Designing a minibinder against a nucleotidyltransferase domain-containing protein from Heliorestis convoluta

Target sequence: MLPYEKDINKIRSQLIEKFNPIDIILFGSCAKKRVRRGSDIDLCIIISTKNKRETTMEMYLAIESDIDIDFVLFTPDEWLTYKEDLTTFAGLIHRTGVSILDRYSEI

Starting binder sequence: DDEDEEELEFAREVLAAAAAKGITEERLDDLAYFLRKYADDFEVDAEEVPNSPNSKIIRIKDEDGEIRLSAVLPLPQ

Computed backbone of the complex, before any changes:
């Protein structure tokens, strides 16, 4: 069974509805399926915005979750520029994460 | 276990890329943060290199405190 599956799908649905992101990428312990008590949900959000800090704050305010979420935002241009560079956060996420823009499930 | 060894192998690849290319101080913080999330059974420390202000050292330790990886990363600025 996928870790936090129900919670992650609720978060995913809210993000799509409220922010219409280009992609949602799960990384960290949930993507590795090695979740411990107190683990947060690490999400990378690819989204068109002029102000990443403001959009991130809006997400923390608008997205309801019983589990702590850590949001990392990139614009599409930033993602395309850096996702192949293992010395950048985008590259690390691209290499190790899994897109959940489609439903987060084993099927 | 096998998953821990896979995590160390990825960390080794990442640190090798950073050592070869150099890394900014801001990206060093992001790299250390990510490795802590990714290799969550390991402790990841970023430390100053004595008398070498243009370098940082990343150490990855297992739960017993044994150093499993160590890399000197040049900071190009």
């Amino acid at each position: 069974m996928l870790p936090y599956e129900k919670d992650i799908n609720k978060i995913r649905s809210q993000l799509i509805e409220k922010f219409n992101p280009i992609d949602i990428i799960l990384f960290g312990s949930c993507a590795k399926k090695r979740v411990r008590r107190g683990s947060d949900i690490d999400l990378c959000i690819i989204i068109s915005t002029k102000n990443k800090r403001e959009t991130t704050m809006e997400m923390y305010l608008a997205i309801e979750s019983d589990i702590d979420i850590d949001f990392v935002l990139f614009t599409p241009d930033e993602w395309l520029t850096y996702k192949e560079d293992l010395t950048t956060f985008a590259g690390l996420i691209h290499r190790t994460g899994v897109s959940i823009l489609d439903r987060y499930s084993e099927i | 276990d096998d998953e821990d060894e896979e995590e160390l192998e990825f960390a080794r690849e990442v640190l090798a890329a950073a050592a070869a290319k150099g890394i900014t101080e801001e990206r060093l913080d992001d790299l250390a943060y990510f490795l802590r999330k990714y290799a969550d059974d390991f402790e990841v420390d970023a430390e100053e290199v004595p008398n070498s202000p243009n370098s940082k050292i990343i150490r990855i330790k297992d739960e017993d405190g044994e150093i499993r990886l160590s890399a000197v990363l040049p900071l190009p600025q």

All structures and binding effects described here are computed predictions, not laboratory measurements.

Step 1. Binder Tyr38, in helix 2, packs against target Lys32 and Thr96 and makes a backbone hydrogen bond to Lys32. What does Tyr38Gln do? Prediction: Binding weakens, and no reliable pose emerges. Glutamine probably cannot replace the ring's broad packing surface. The starting design remains the parent sequence, the best so far and the basis for the next step.

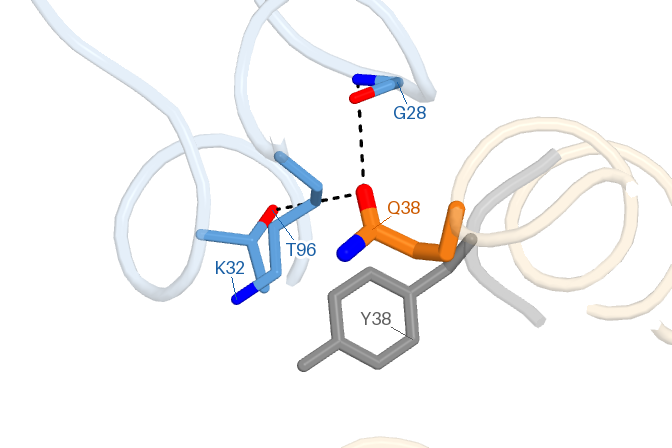
Tyr38Gln near target Gly28, Lys32 and Thr96, with the old side chain gray, the new one orange and target residues blue. Each close-up shows one of several predicted models, with close polar atoms joined by dashes; the description keeps to bonds found in a majority of the models.

Step 2. Binder Arg27, in helix 2, rests on target Thr88. How does Arg27Asn fare? Prediction: It is a much better predicted binder and becomes the parent sequence. Asn27 touches both Thr87 and Thr88, and binder Leu31 now reaches target Leu92. A short, neutral side chain may let the helix settle closer to this loop.

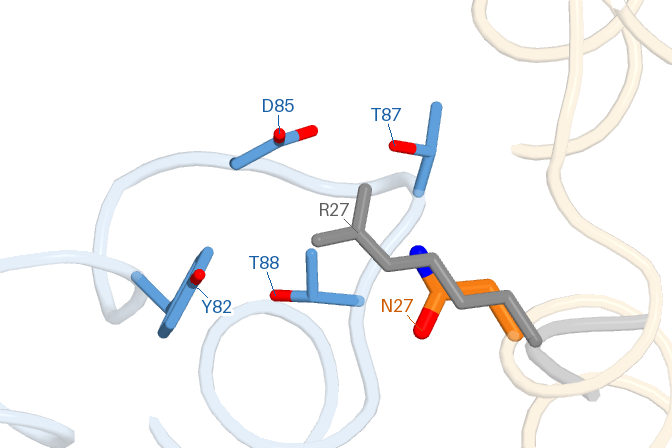
Arg27Asn with target Tyr82, Asp85, Thr87 and Thr88.

Step 3. Binder Tyr38 still contacts target Lys32 and Thr96. What follows from Tyr38Phe, which removes only the hydroxyl? Prediction: The mutation is predicted to weaken binding and is dropped. Phenylalanine keeps the packing and the backbone hydrogen bond, so the contacts do not explain the loss.

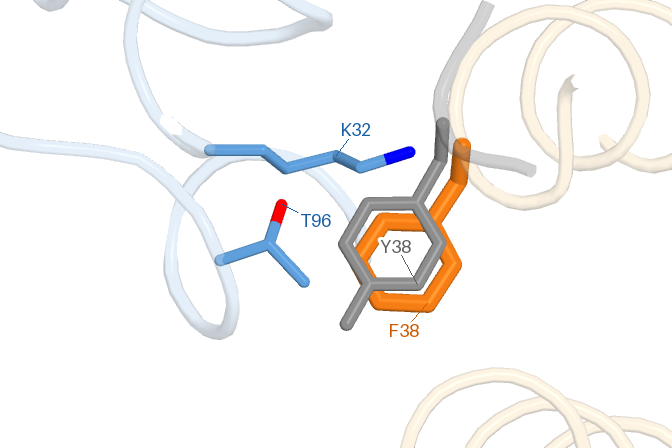
Tyr38Phe beside target Lys32 and Thr96.

Step 4. In helix 1, binder Glu13 packs on target Leu86 and forms a salt bridge with Arg95. What is the effect of Glu13Asp? Prediction: This is a far poorer predicted binder, with no dependable pose, and it is discarded. The charge is unchanged, which suggests that glutamate's extra length matters.

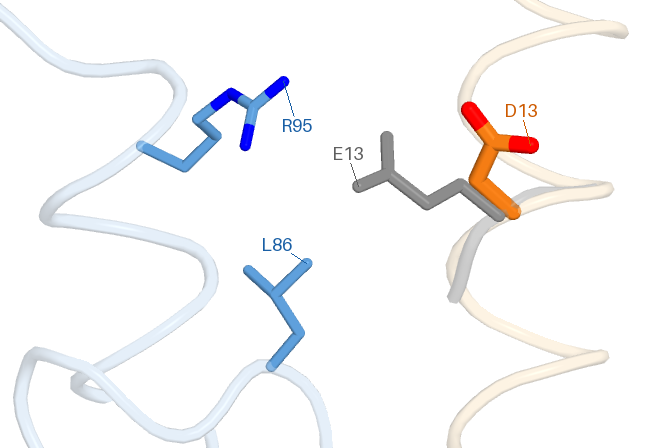
Glu13Asp beside target Leu86 and Arg95.

Step 5. The binder's Asp40, in a loop, pairs with target Lys32. What happens with Asp40Pro? Prediction: Modelled binding strengthens, and the mutation joins the parent sequence. Pro40 trades the salt bridge for packing and a backbone hydrogen bond with target Arg36. Binder Glu7 gains packing on Lys32, while Tyr38 loses its hydrogen bond there. Proline may hold the loop in a shape that suits Arg36.

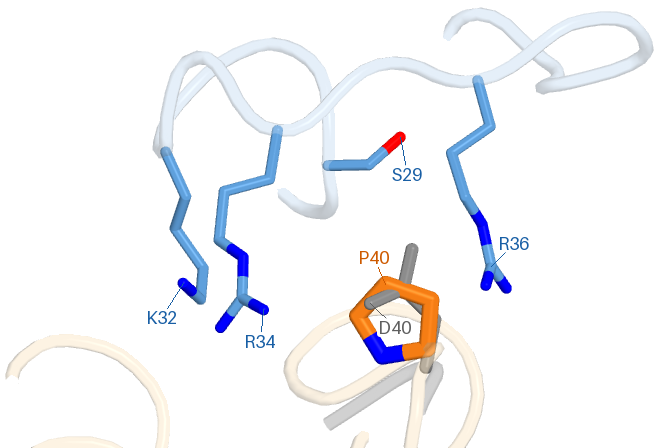
Asp40Pro with target Ser29, Lys32, Arg34 and Arg36.

Step 6. Binder Tyr38 now only packs against target Lys32 and Thr96. How does Tyr38Phe do in this setting? Prediction: It is again a poorer predicted binder and is set aside. The packing persists, the backbone hydrogen bond to Lys32 returns, and binder Phe34 gains contact with target Ile93, none of which accounts for the decline.

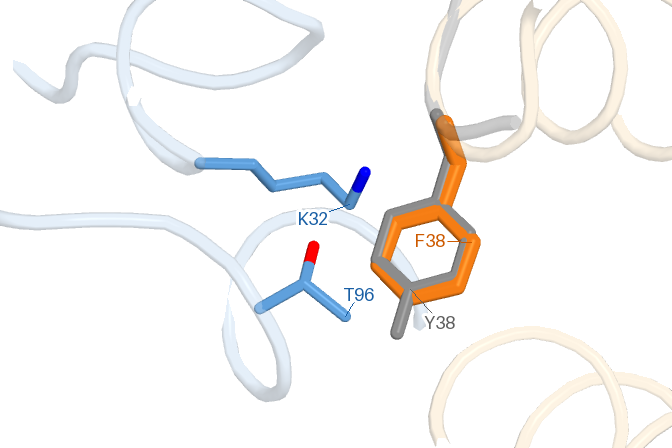
Tyr38Phe with target Lys32 and Thr96.

Step 7. Binder Pro50 lies in a loop with no lasting target contact. What does Pro50Asn do? Prediction: Computed binding is essentially unchanged, and the parent sequence stands. Asn50 makes no steady contact either, which probably explains the indifference.

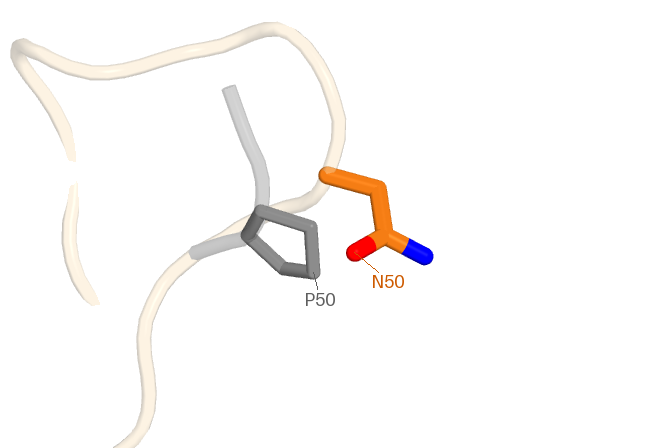
Pro50Asn, with no target residue close enough to draw.

Step 8. Binder Glu7, in helix 1, forms salt bridges with target Lys32 and Arg34 and packs on Lys32. How does Glu7Asp compare? Prediction: It is predicted to weaken binding and is not kept. Asp7 retains the salt bridges but not the packing. Binder Tyr38 regains its hydrogen bond to Lys32, but Phe10 and Val14 lose touch with target Leu86, so the cost may come from a shift of helix 1 in this background.

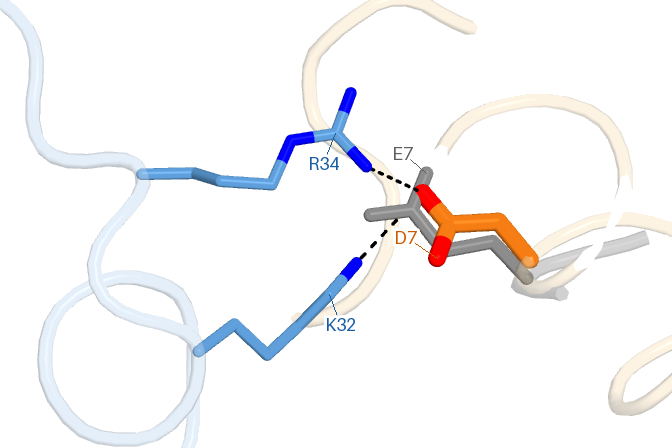
Glu7Asp beside target Lys32 and Arg34.

Step 9. Binder Lys37, in helix 2, forms salt bridges with target Asp40, Asp42 and Asp70, packs on Asp42, and shares a backbone hydrogen bond with Ser29. What comes of Lys37Pro? Prediction: Modelled binding weakens sharply, no trustworthy pose is found, and the mutation is rejected. Proline removes the positive charge facing this acidic cluster and may also distort the helix.

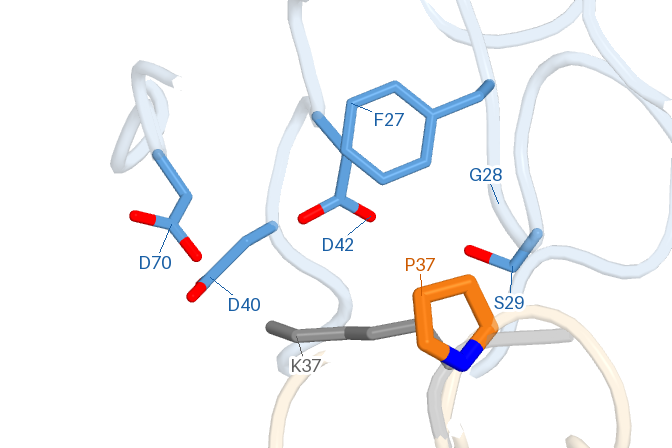
Lys37Pro with target Phe27, Gly28, Ser29, Asp40, Asp42 and Asp70.

Step 10. In helix 2, binder Leu31 packs on target Leu92, and Tyr38 on Lys32 and Thr96, while loop residue Pro76 has no steady contact. How does Leu31Met/Tyr38Phe/Pro76Val fare? Prediction: The combination is a better predicted binder and becomes the parent sequence. Each new residue keeps its predecessor's contacts, or lack of them. Binder Phe34 gains target Ile93, and Val14 loses Leu86. Hydrophobic packing may have improved, but no single mutation can be credited, and Tyr38Phe alone was unfavorable earlier.

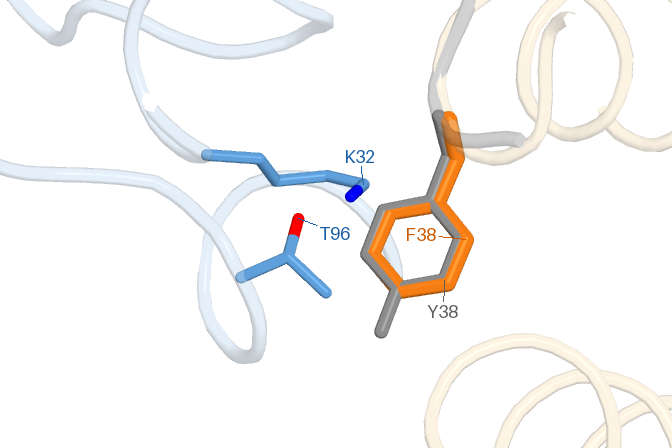
Tyr38Phe next to target Lys32 and Thr96.

Step 11. Binder Ile58, in strand 2, has no steady contact with the target. What does Ile58Val do? Prediction: It makes no appreciable difference to computed binding and is not adopted. Val58 also stays off the interface, where a missing methyl group seems to be tolerated.

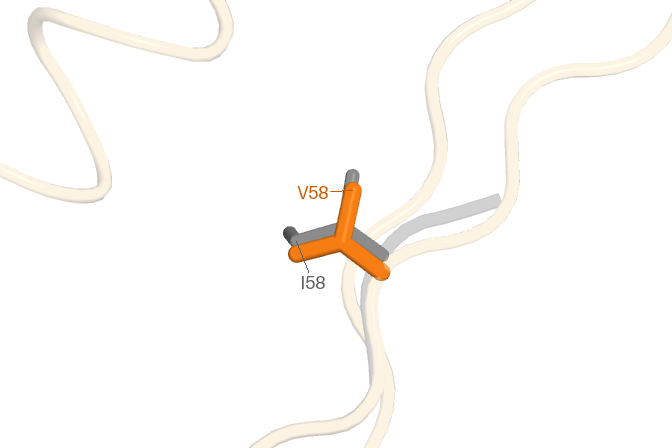
Ile58Val, with no target residue in drawing range.

Step 12. Binder Glu7 still packs on target Lys32 and pairs with Lys32 and Arg34, whereas Glu26 and Ala32, in binder helix 2, make no lasting contact. What is the result of Glu7Asp/Glu26Gln/Ala32Val? Prediction: Modelled binding holds about level, so the parent sequence stays. Asp7 keeps the salt bridges without the packing, and Gln26 and Val32 gain no partners. Preserved charge pairing may suffice here, though the mutations could mask one another.

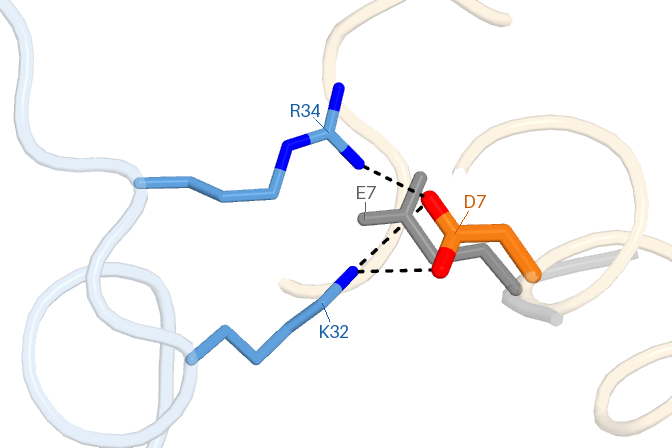
Glu7Asp with target Lys32 and Arg34.

Step 13. Binder Glu13 still spans target Leu86 and Arg95. How does Glu13Asp do in the present parent sequence? Prediction: It is a poorer predicted binder and is dropped. Asp13 keeps the salt bridge to Arg95, but both it and binder Phe10 lose Leu86. As in step 4, length seems important, probably because glutamate can reach the arginine while covering the leucine.

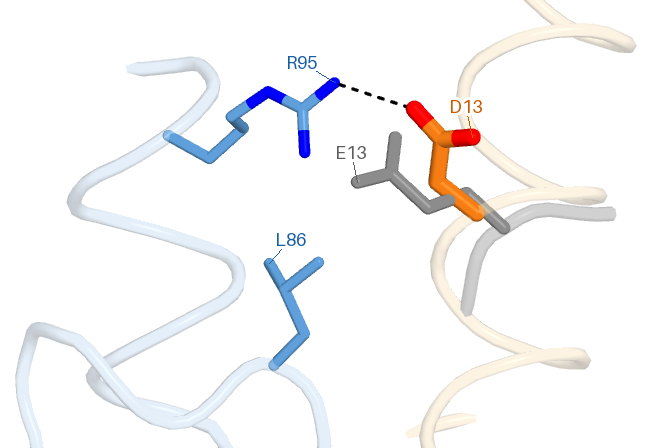
Glu13Asp with target Leu86 and Arg95.

Step 14. Binder Glu7 retains its contacts with target Lys32 and Arg34. What does Glu7Asp do by itself now? Prediction: Computed binding is about the same, and the mutation is not carried forward. The salt bridges survive and the Lys32 packing goes, but unlike in step 8, no Leu86 contact is lost. The cost of shortening this residue appears to depend on the rest of the binder.

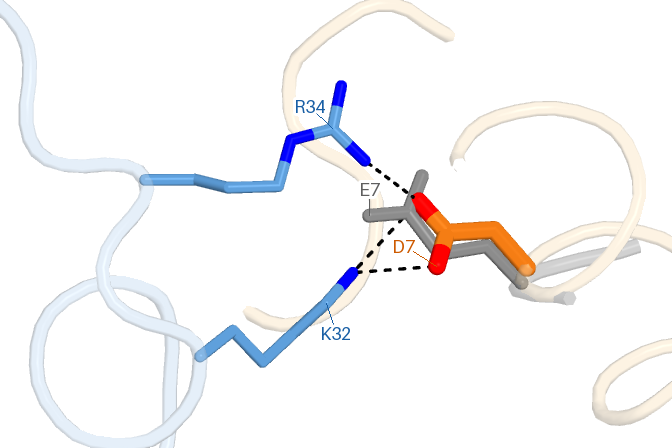
Glu7Asp next to target Lys32 and Arg34.

Step 15. Binder Asp41, in a loop, forms salt bridges with target Arg34 and Arg36. What follows from Asp41Gly? Prediction: Modelled binding hardly moves, and the parent sequence is retained. Gly41 only grazes Arg36, but binder Glu63 picks up a salt bridge to that arginine, which may offset the loss.

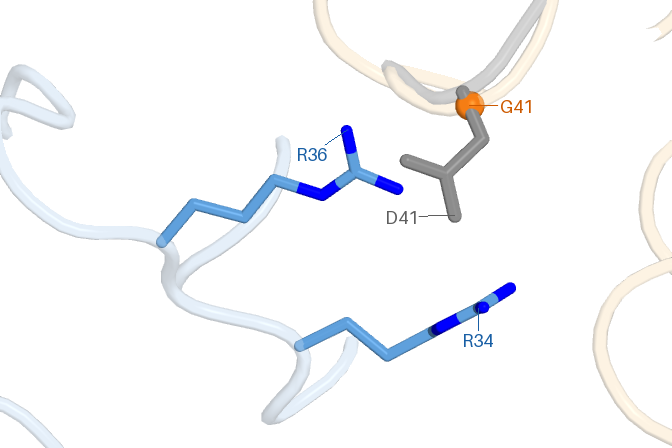
Asp41Gly beside target Arg34 and Arg36.

Step 16. Binder Lys21, in helix 1, pairs with target Asp85 and touches Thr87. In helix 2, Phe34 nestles among target Phe27, Phe89, Leu92, Ile93 and Thr96, and Phe38 lies on Lys32 and Thr96. How does Lys21Arg/Phe34Pro/Phe38Gln fare? Prediction: It is a much poorer predicted binder, lacks a credible pose, and is discarded. Losing both rings and putting proline in a helix probably disrupts the hydrophobic contact, though the individual effects cannot be separated.

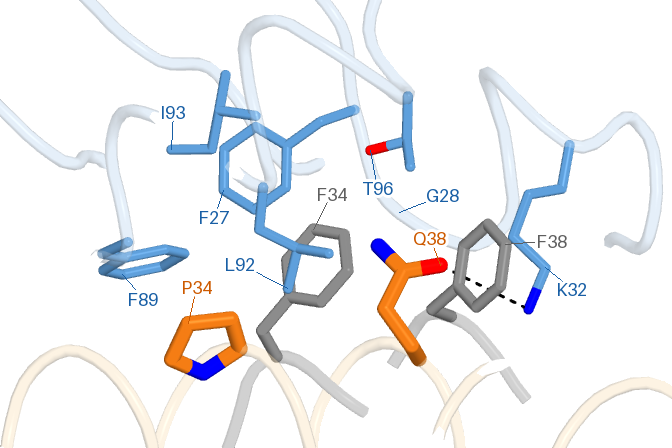
Phe34Pro/Phe38Gln with target Phe27, Gly28, Lys32, Phe89, Leu92, Ile93 and Thr96.

Step 17. Binder Ile57, in strand 2, has no lasting target contact. What does Ile57Arg do? Prediction: Computed binding stays much as it was, and the mutation is left out. Arg57 finds no steady partner on the target, so its charge apparently adds nothing.

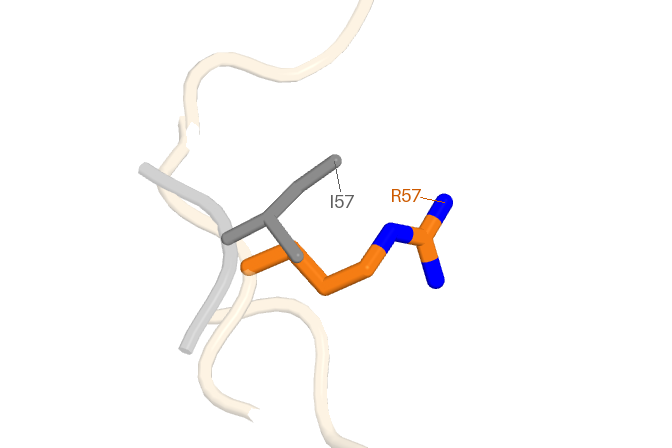
Ile57Arg, with no target residue near enough to show.

The best design carries Arg27Asn/Leu31Met/Tyr38Phe/Asp40Pro/Pro76Val. It is a far better predicted binder than the start, and its interface is modelled with confidence.

Final binder sequence: DDEDEEELEFAREVLAAAAAKGITEENLDDMAYFLRKFAPDFEVDAEEVPNSPNSKIIRIKDEDGEIRLSAVLPLVQ

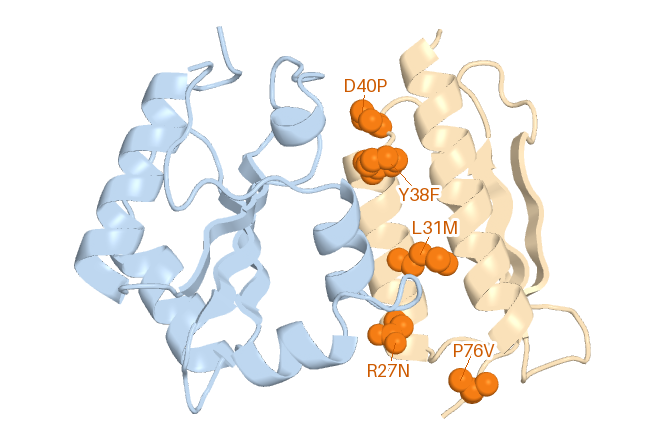
The final complex, with the target pale blue, the binder pale orange and side chains that differ from the start as orange spheres.

The predictions favor a binder that covers the target's hydrophobic patch, around Phe27, Leu86, Phe89, Leu92, Ile93 and Thr96, with two helices. Binder Phe34 sits at its center, supported by Phe10, Val14, Met31 and Tyr33, which also hydrogen-bonds to target Asp70. Position 38 appears to need an aromatic ring against target Lys32 and Thr96. Tyrosine does better in direct comparisons, and phenylalanine is carried forward only alongside other mutations.

Around that patch, the predictions favor complementary charges: binder Lys37 facing target Asp40 and Asp42, Lys21 facing Asp85, and a full-length Glu13 reaching Arg95 across Leu86. Acidic residues face target Lys32, Arg34 and Arg36, with more latitude: binder position 7 tolerates aspartate in some backgrounds, and Asp41 is replaceable. Compact asparagine at binder position 27 suits target Thr87 and Thr88, and proline at loop position 40 suits Arg36.

The predictions argue against shortening binder Glu13, placing glutamine at 38, and putting proline into helix 2 at 37 or, less certainly, 34. The mutations tried away from the interface, at 50, 57 and 58, bring no predicted gain.